# Reshaping a minibinder against a Cellvibrionales monooxygenase

The target is an antibiotic biosynthesis monooxygenase from Cellvibrionales, possibly just one domain of the protein.

Target sequence: MTTVVSARFKLHQDSWEDYLEAARIIIPPTRKEEGCVHYGITLDLIEDHVIWITEEWESEEHLMTHLGTSHVSDFLQKASGFQILDAEVKKYTVSEVGTIDV

The binder is an 83-residue helical minibinder.

Starting sequence: HHSHHSSEEERRRERRMKELVRLNLKLIKLQIKKAHIKYRMEEIKDDPKGRDQYRDLKRELRRVQREIRETIRQITRVIRESQ

Backbone model:
């Protein structure tokens, strides 16, 4: 069943550039993983030092495999040194994926 | 091609992958918990009525930070053993 992850992080300004560098490293190998439909890390247009991570996986098993990769471990190890001011991570189990037709 | 040796390597690789999933999920949860504790501490730091809660949050923060360091050591060991 399709699995979607939406996460929001607010970083202290001192960690911002280090976060962006780590994000540039994790994105390409993640996008090449089997079952990765979408993986993006984007900046909030209004709130300073806020990012959104949006992920779509063909199944929860694909998401779990992703979580076991070395590029995730490397990112999380770097992130333990970041000053994270706020964090929210949500997982959605999706019953149907369709297009918006008008 | 020795099927016994190859199968044992596959089982080791699978066990390491499952262990990394477990440890990475644990680390994600701990980092979120750390951020929420710090947010709550900042919210109440100047409230005289919140003095006991602030002390409890600070103690919990220290426990979470220790667990983060321990989890990172475990992840590092698992990754090095796979190399």
């Amino acid at each position: 069943m399709t699995t979607v992850v939406s996460a929001r992080f607010k970083l202290h300004q001192d960690s911002w550039e280090d976060y962006l560098e780590a994000a540039r490293i994790i994105i390409p190998p993640t996008r090449k993983e089997e079952g990765c439909v979408h993986y993006g890390i984007t900046l909030d247009l209004i709130e300073d030092h806020v990012i959104w991570i949006t992920e779509e996986w063909e199944s929860e098993e694909h998401l779990m495999t992703h979580l076991g990769t070395s590029h995730v471990s490397d990112f999380l190890q770097k992130a333990s040194g970041f000053q994270i001011l706020d964090a929210e991570v949500k997982k959605y189990t999706v019953s149907e994926v369709g297009t918006i037709d008008v | 091609h020795h099927s016994h040796h190859s199968s044992e390597e596959e089982r080791r690789r699978e066990r390491r992958m499952k262990e990394l999933v477990r440890l990475n999920l644990k680390l994600i949860k701990l980092q979120i918990k750390k951020a929420h504790i710090k947010y709550r501490m900042e919210e109440i730091k100047d409230d005289p009525k919140g003095r006991d809660q602030y002390r409890d949050l600070k103690r919990e923060l220290r426990r979470v930070q220790r667990e983060i360091r321990e989890t990172i050591r475990q992840i590092t060991r698992v990754i090095r053993e796979s190399q």

The site on the target runs along a helical stretch from Met64 to Ser80, through a loop carrying Ile84, and into a strand that includes Asp86, Ala87 and Val89. The binder lays its first helix along this surface, with its second helix near the target's Gln77.

All structures and binding outcomes here come from prediction, and none has been measured. Each design is built from the best one so far, called the reference, and compared with it. Mutations are always in the binder.

## Facing the target's helical stretch

The first design is N24K+I72L. The binder's Asn24 hydrogen-bonds to the target's Leu67 backbone and to Ser73, while packing against Val72, Ser73 and Leu76. Ile72, on the second helix, rests on the target's Gln77. Computed binding goes down sharply, and no reliable pose emerges. A long, charged lysine probably cannot reproduce the close hydrogen bonds of asparagine, though the paired mutations leave the cause open.

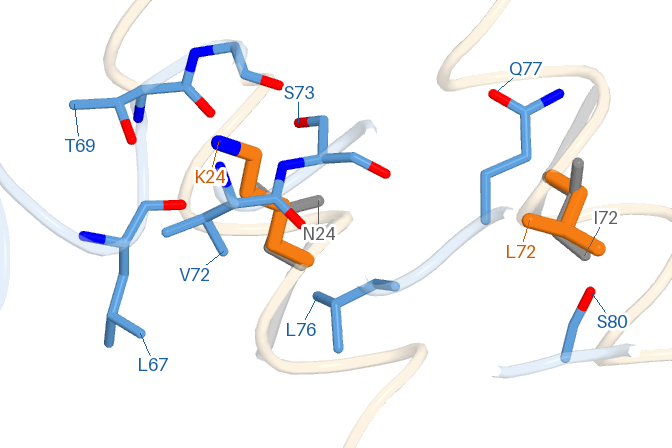
N24K+I72L laid onto the reference pose near the target's Leu67, Ser73 and Gln77, with old side chains gray, new ones orange and target residues blue. These views use one predicted model apiece and draw its polar contacts as dashes; only those that persist from model to model count as bonds in the text.

In M17L+L25Y, the methionine being replaced lies on the target's Gly68, and the leucine on Leu67. This design scores far below the reference, and its placement is uncertain. Tyrosine may be too bulky or polar for the spot beside Leu67, but it is not tested alone.

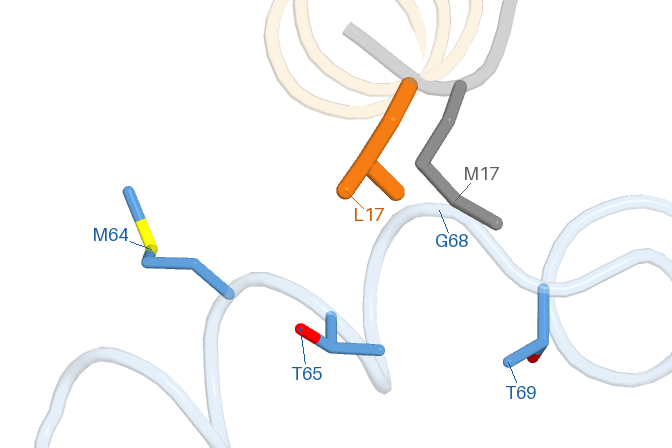
M17L beside the target's Met64, Thr65 and Gly68.

M17Y+V21W+N24S changes Met17 over the target's Gly68, Val21 against Met64, Leu67 and Gly68, and the hydrogen-bonding Asn24. The result is a large drop in computed binding, with no dependable model of the complex. Glycine lets a partner helix come very close, so large rings could crowd this patch. Serine may also be too short to bridge the partners of Asn24.

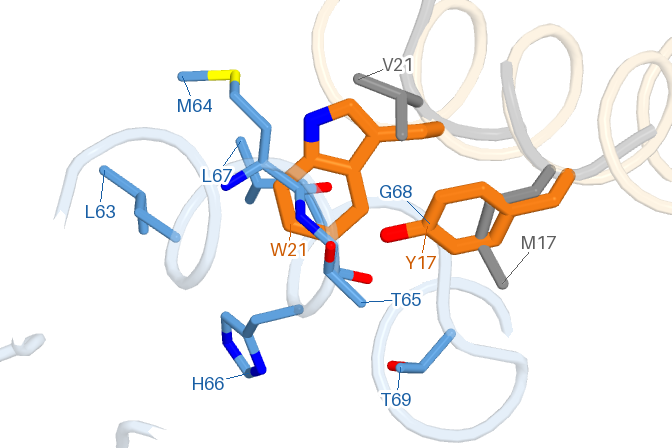
V21W and M17Y laid onto the reference pose by the target's Met64, Leu67 and Gly68.

## Between Leu76 and the strand

A35E+I75L replaces an alanine that packs against the target's Ile84 and an isoleucine that only grazes Ser73. It scores well below the reference, by a large margin, and finds no convincing pose. Glutamate would put a negative charge beside hydrophobic Ile84 and near acidic Asp86, a plausible penalty, although I75L may contribute.

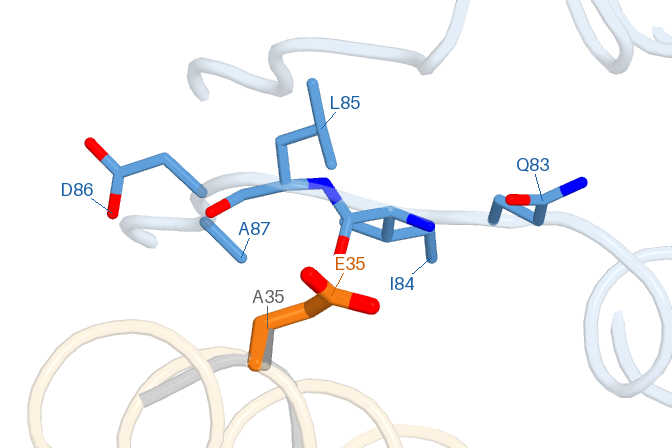
A35E laid onto the reference pose near the target's Ile84 and Asp86.

Next comes L27E+H36Y. The binder's Leu27 covers the target's Leu76, and His36 hydrogen-bonds to the backbone of Ala87. Computed binding goes down steeply, leaving the binding geometry unresolved. The pair may both put a charge against a greasy surface and remove a well-placed backbone bond.

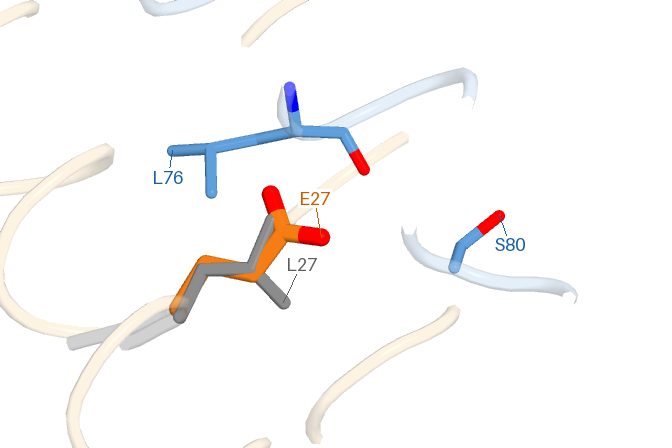
L27E with the target's Leu76 and Ser80.

I28L+K38V+Y39K alters Ile28, which packs on the target's Leu76, Lys38, which has no consistent contact, and Tyr39, which brushes Leu85. The design scores above the reference and takes its place, with all three mutations carried forward. Leu28 stays on Leu76 and Val38 makes no lasting contact, while Lys39 lies against the target's Asp86 and forms a salt bridge with it. The binder's Gln31 also picks up Ala79. The new charge pair is the most visible explanation, but its share of the gain is not isolated.

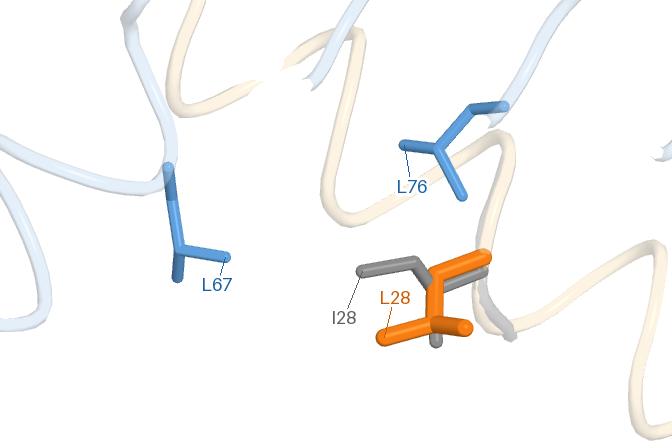
I28L between the target's Leu67 and Leu76.

## Around Ser73 and Leu76

N24M+I75L changes Asn24, with its bonds to the target's Leu67 and Ser73, and Ile75, which skims Ser73 and Gln77. Computed binding goes down a long way, and the binder has no well-defined position. Methionine can pack but cannot replace those hydrogen bonds. Still, I75L has now appeared in two designs that lose their pose, so it is also suspect.

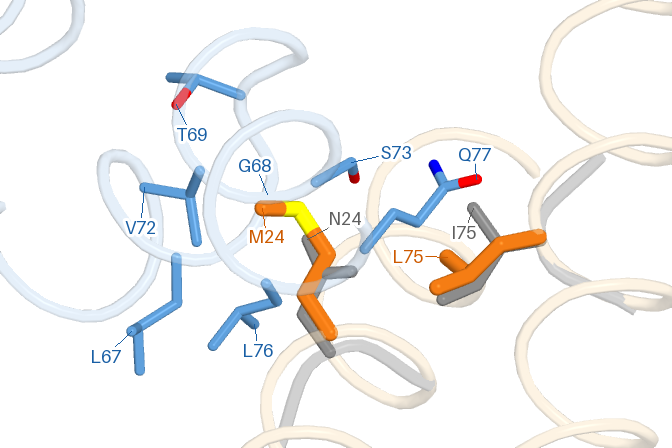
N24M+I75L laid onto the reference pose around the target's Leu67, Ser73 and Gln77.

L20Y is a single mutation of a leucine that sits over the target's Gly68. It scores far below the reference. Tyr20 still lies on Gly68, and the binder's Leu27 even adds a contact with Gln77, so the contacts do not explain the loss. The ring may fit poorly so close to the target's backbone.

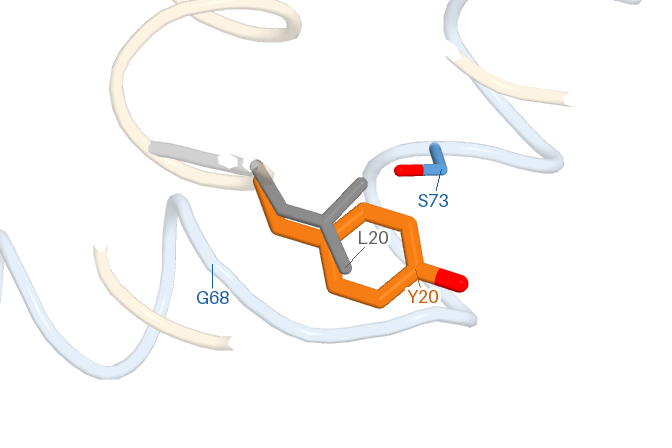
L20Y near the target's Gly68 and Ser73.

With Q31Y, the outgoing glutamine hydrogen-bonds to the target's Leu76 backbone and touches Ala79. Computed binding goes up, making this the new reference. Tyr31 bonds to the backbones of Leu76 and Ser80 and packs across Leu76, Ala79 and Ser80, although the binder's Leu28 loses touch with Leu76. The gain belongs to this mutation, and likely reflects fuller hydrophobic coverage of the end of the target's helix.

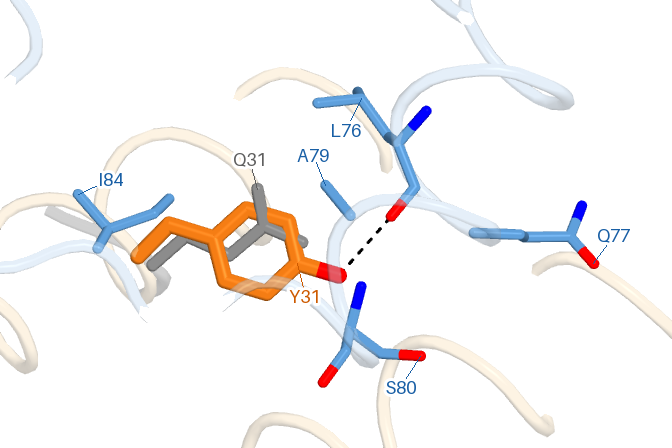
Q31Y among the target's Leu76, Ala79, Ser80 and Ile84.

K39R+I75Y replaces the lysine paired with the target's Asp86 and the isoleucine lightly touching Ser73 and Gln77. The design lands far below the reference. Arg39 keeps the salt bridge but no longer packs against Asp86. Tyr75 hydrogen-bonds to Ser73 and packs on Ser73 and Gln77, and the binder's Leu25 gains contact with Leu67. These changes offer no clear reason for such a drop, and they show that added contacts need not improve a prediction.

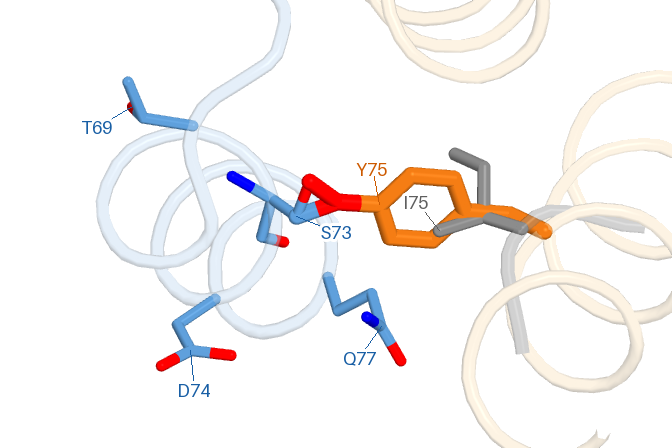
I75Y beside the target's Ser73, Asp74 and Gln77.

V21A+N24H+I72L involves Val21, now against the target's Met64 and Leu67, the bonded Asn24, and Ile72, now at the fringe of Gln77 and Ser80. Computed binding holds about level, so the reference stays. Ala21 keeps both neighbors, Leu72 packs on Gln77, and His24 reproduces the hydrogen bonds and packing of asparagine. Histidine, like asparagine, can both donate and accept hydrogen bonds from a compact side chain, which probably explains the fit. The tolerance of I72L here also points to N24K as the trouble in the first design.

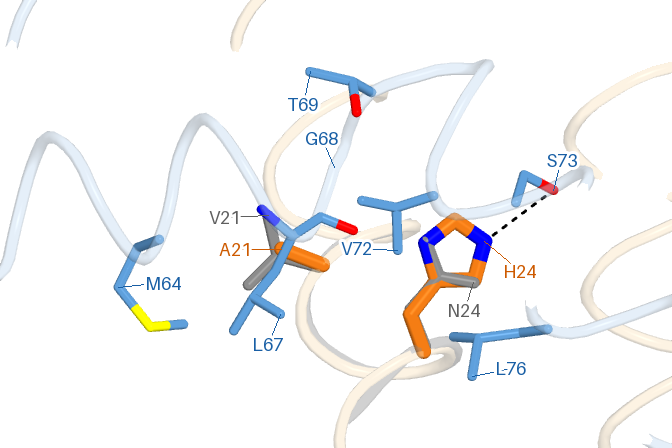
N24H and V21A facing the target's Met64, Leu67, Ser73 and Leu76.

## The flanks of the interface

M17L+L27V shortens the hydrophobic residues lying on the target's Gly68 and Leu76. It scores about even with the reference and is not kept. Leu17 and Val27 preserve those contacts, and the binder's Ile75 settles onto Gln77. Both positions seem to accept modest nonpolar swaps, which makes L25Y the likelier cause of the earlier loss with M17L.

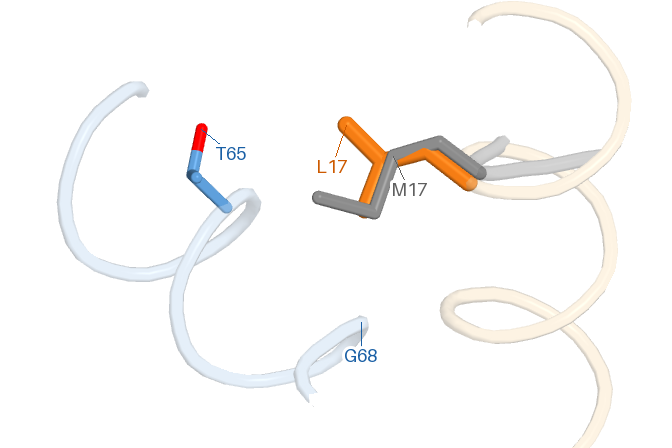
M17L next to the target's Thr65 and Gly68.

M17K puts a charge in place of the methionine on the target's Gly68. Computed binding is essentially unchanged, and the reference stands. Lys17 makes only glancing contact with Gly68, suggesting that packing at this edge contributes little.

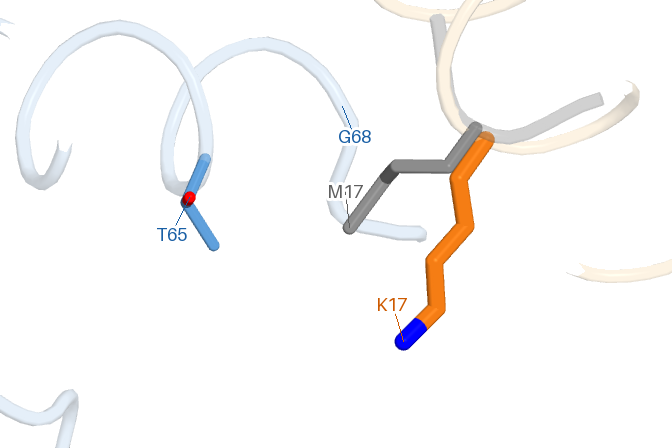
M17K next to the target's Thr65 and Gly68.

L27A+I32L+H36F changes Leu27 on the target's Leu76, Ile32 on Ala87 and Val89, and His36 with its bond to the Ala87 backbone. Here computed binding goes down. Ala27 hardly reaches Leu76, Leu32 retains only Val89, and Phe36 has no stable partner. The binder's Ile75 gains Gln77, but Val21 loses Leu67 and Ala35 loses Ile84. The loss probably reflects loosening along the whole helix and cannot be assigned to one mutation.

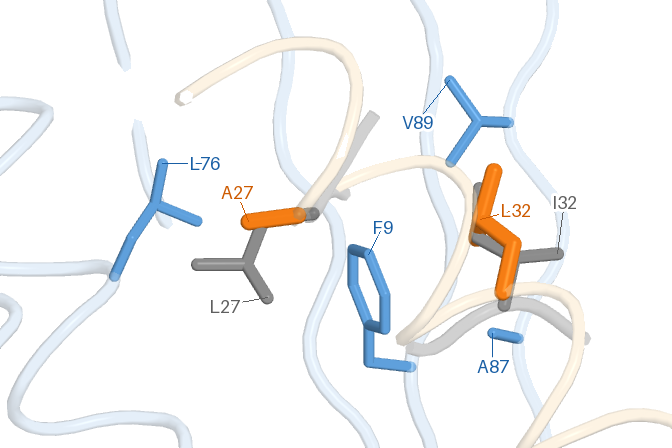
I32L and L27A with the target's Leu76, Ala87 and Val89.

I72G removes a side chain that only just reaches the target's Gln77 and Ser80. The design scores below the reference, even though the Gly72 backbone hydrogen-bonds to Gln77. Glycine favors helices poorly and leaves a gap, so the cost may lie partly in the binder's own structure.

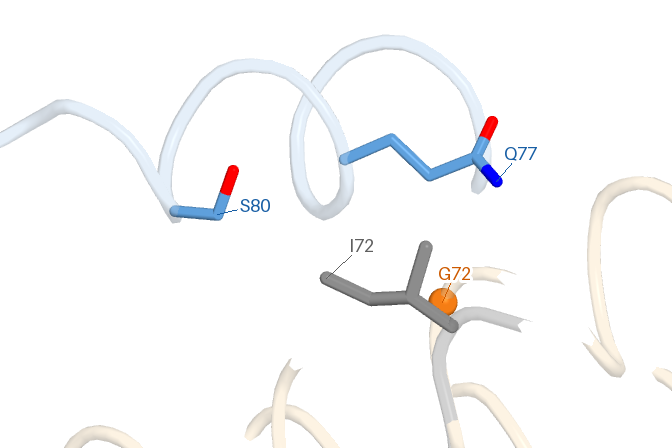
I72G near the target's Gln77 and Ser80.

## The middle of the first helix

L20V+N24I places branched hydrophobic residues at Leu20, now loosely touching the target's Leu67, Gly68 and Ser73, and at Asn24, bonded to Leu67 and Ser73. Computed binding goes down heavily, and no trustworthy pose remains. Isoleucine cannot supply those hydrogen bonds, in keeping with the other results at position 24, though valine may add to the damage.

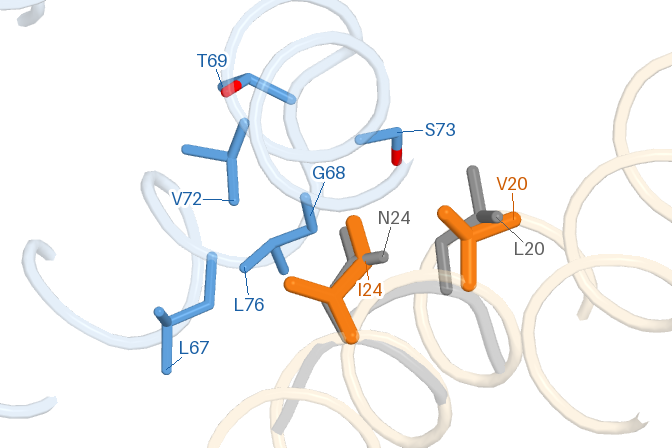
N24I and L20V laid onto the reference pose by the target's Leu67, Gly68 and Ser73.

V21A+Y31I trims the valine on the target's Met64 and Leu67 and replaces the tyrosine that covers Leu76, Ala79 and Ser80 and bonds to the backbone there. This design scores above the reference, and both mutations are kept. Ala21 touches only Leu67. Ile31 gives up the hydrogen bonds but keeps the packing, while the binder's Leu28 returns to Leu76 and Lys34 bonds to the Ser80 backbone. Position 31 therefore seems to need hydrophobic coverage more than hydrogen bonds, and a compact side chain may let its neighbors approach. V21A appeared earlier in a neutral design, which hints that Y31I matters more, without proving it.

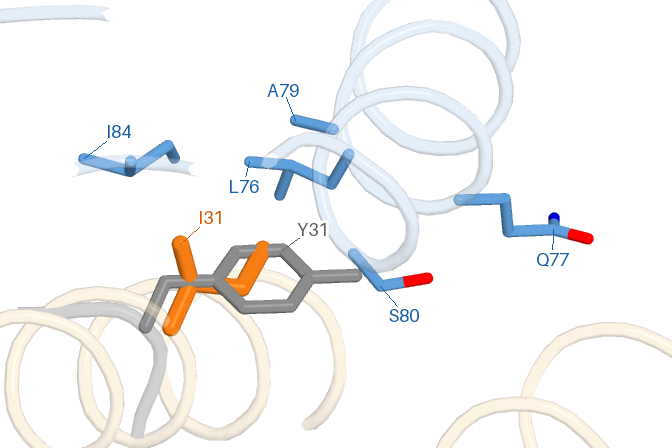
Y31I among the target's Leu76, Ala79, Ser80 and Ile84.

## The resulting complex

That design is the best overall. It differs from the start by V21A+I28L+Q31I+K38V+Y39K, scores far above it, and has a confidently predicted interface.

Final sequence: HHSHHSSEEERRRERRMKELARLNLKLLKLIIKKAHIVKRMEEIKDDPKGRDQYRDLKRELRRVQREIRETIRQITRVIRESQ

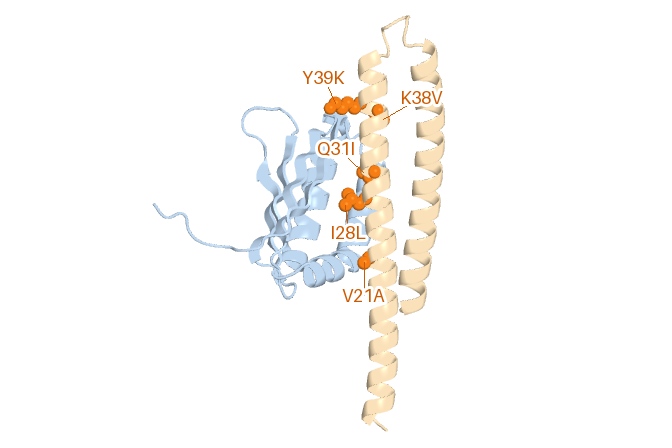
The whole final complex, with the target pale blue, the binder pale orange and side chains that differ from the start as orange spheres.

## What this target wants

The predictions favor a compact hydrogen-bonding residue at binder position 24, either asparagine or histidine, to meet the target's Leu67 backbone and Ser73. Every design with lysine, serine, methionine or isoleucine there loses its pose, though each carries other mutations too.

Around the target's Leu76, Ala79 and Ser80, they favor nonpolar side chains: leucine or valine at 27, leucine at 28 and isoleucine at 31, where tyrosine also outscores glutamine. Along the loop and strand, the best design places Ile32 on Ala87 and Val89, Ala35 on Ile84, His36 at the Ala87 backbone and Lys39 against Asp86.

Near the target's Leu67 and Gly68, leucine at binder position 20 and alanine or valine at 21 are favored, while position 17 accepts methionine, leucine or lysine. The clearest things to avoid are tyrosine at 20 and glycine at 72, each tested alone. Combined mutations also argue, less firmly, against large rings at 21 and 25, glutamate at 27 and 35, and replacing His36 or Ile75.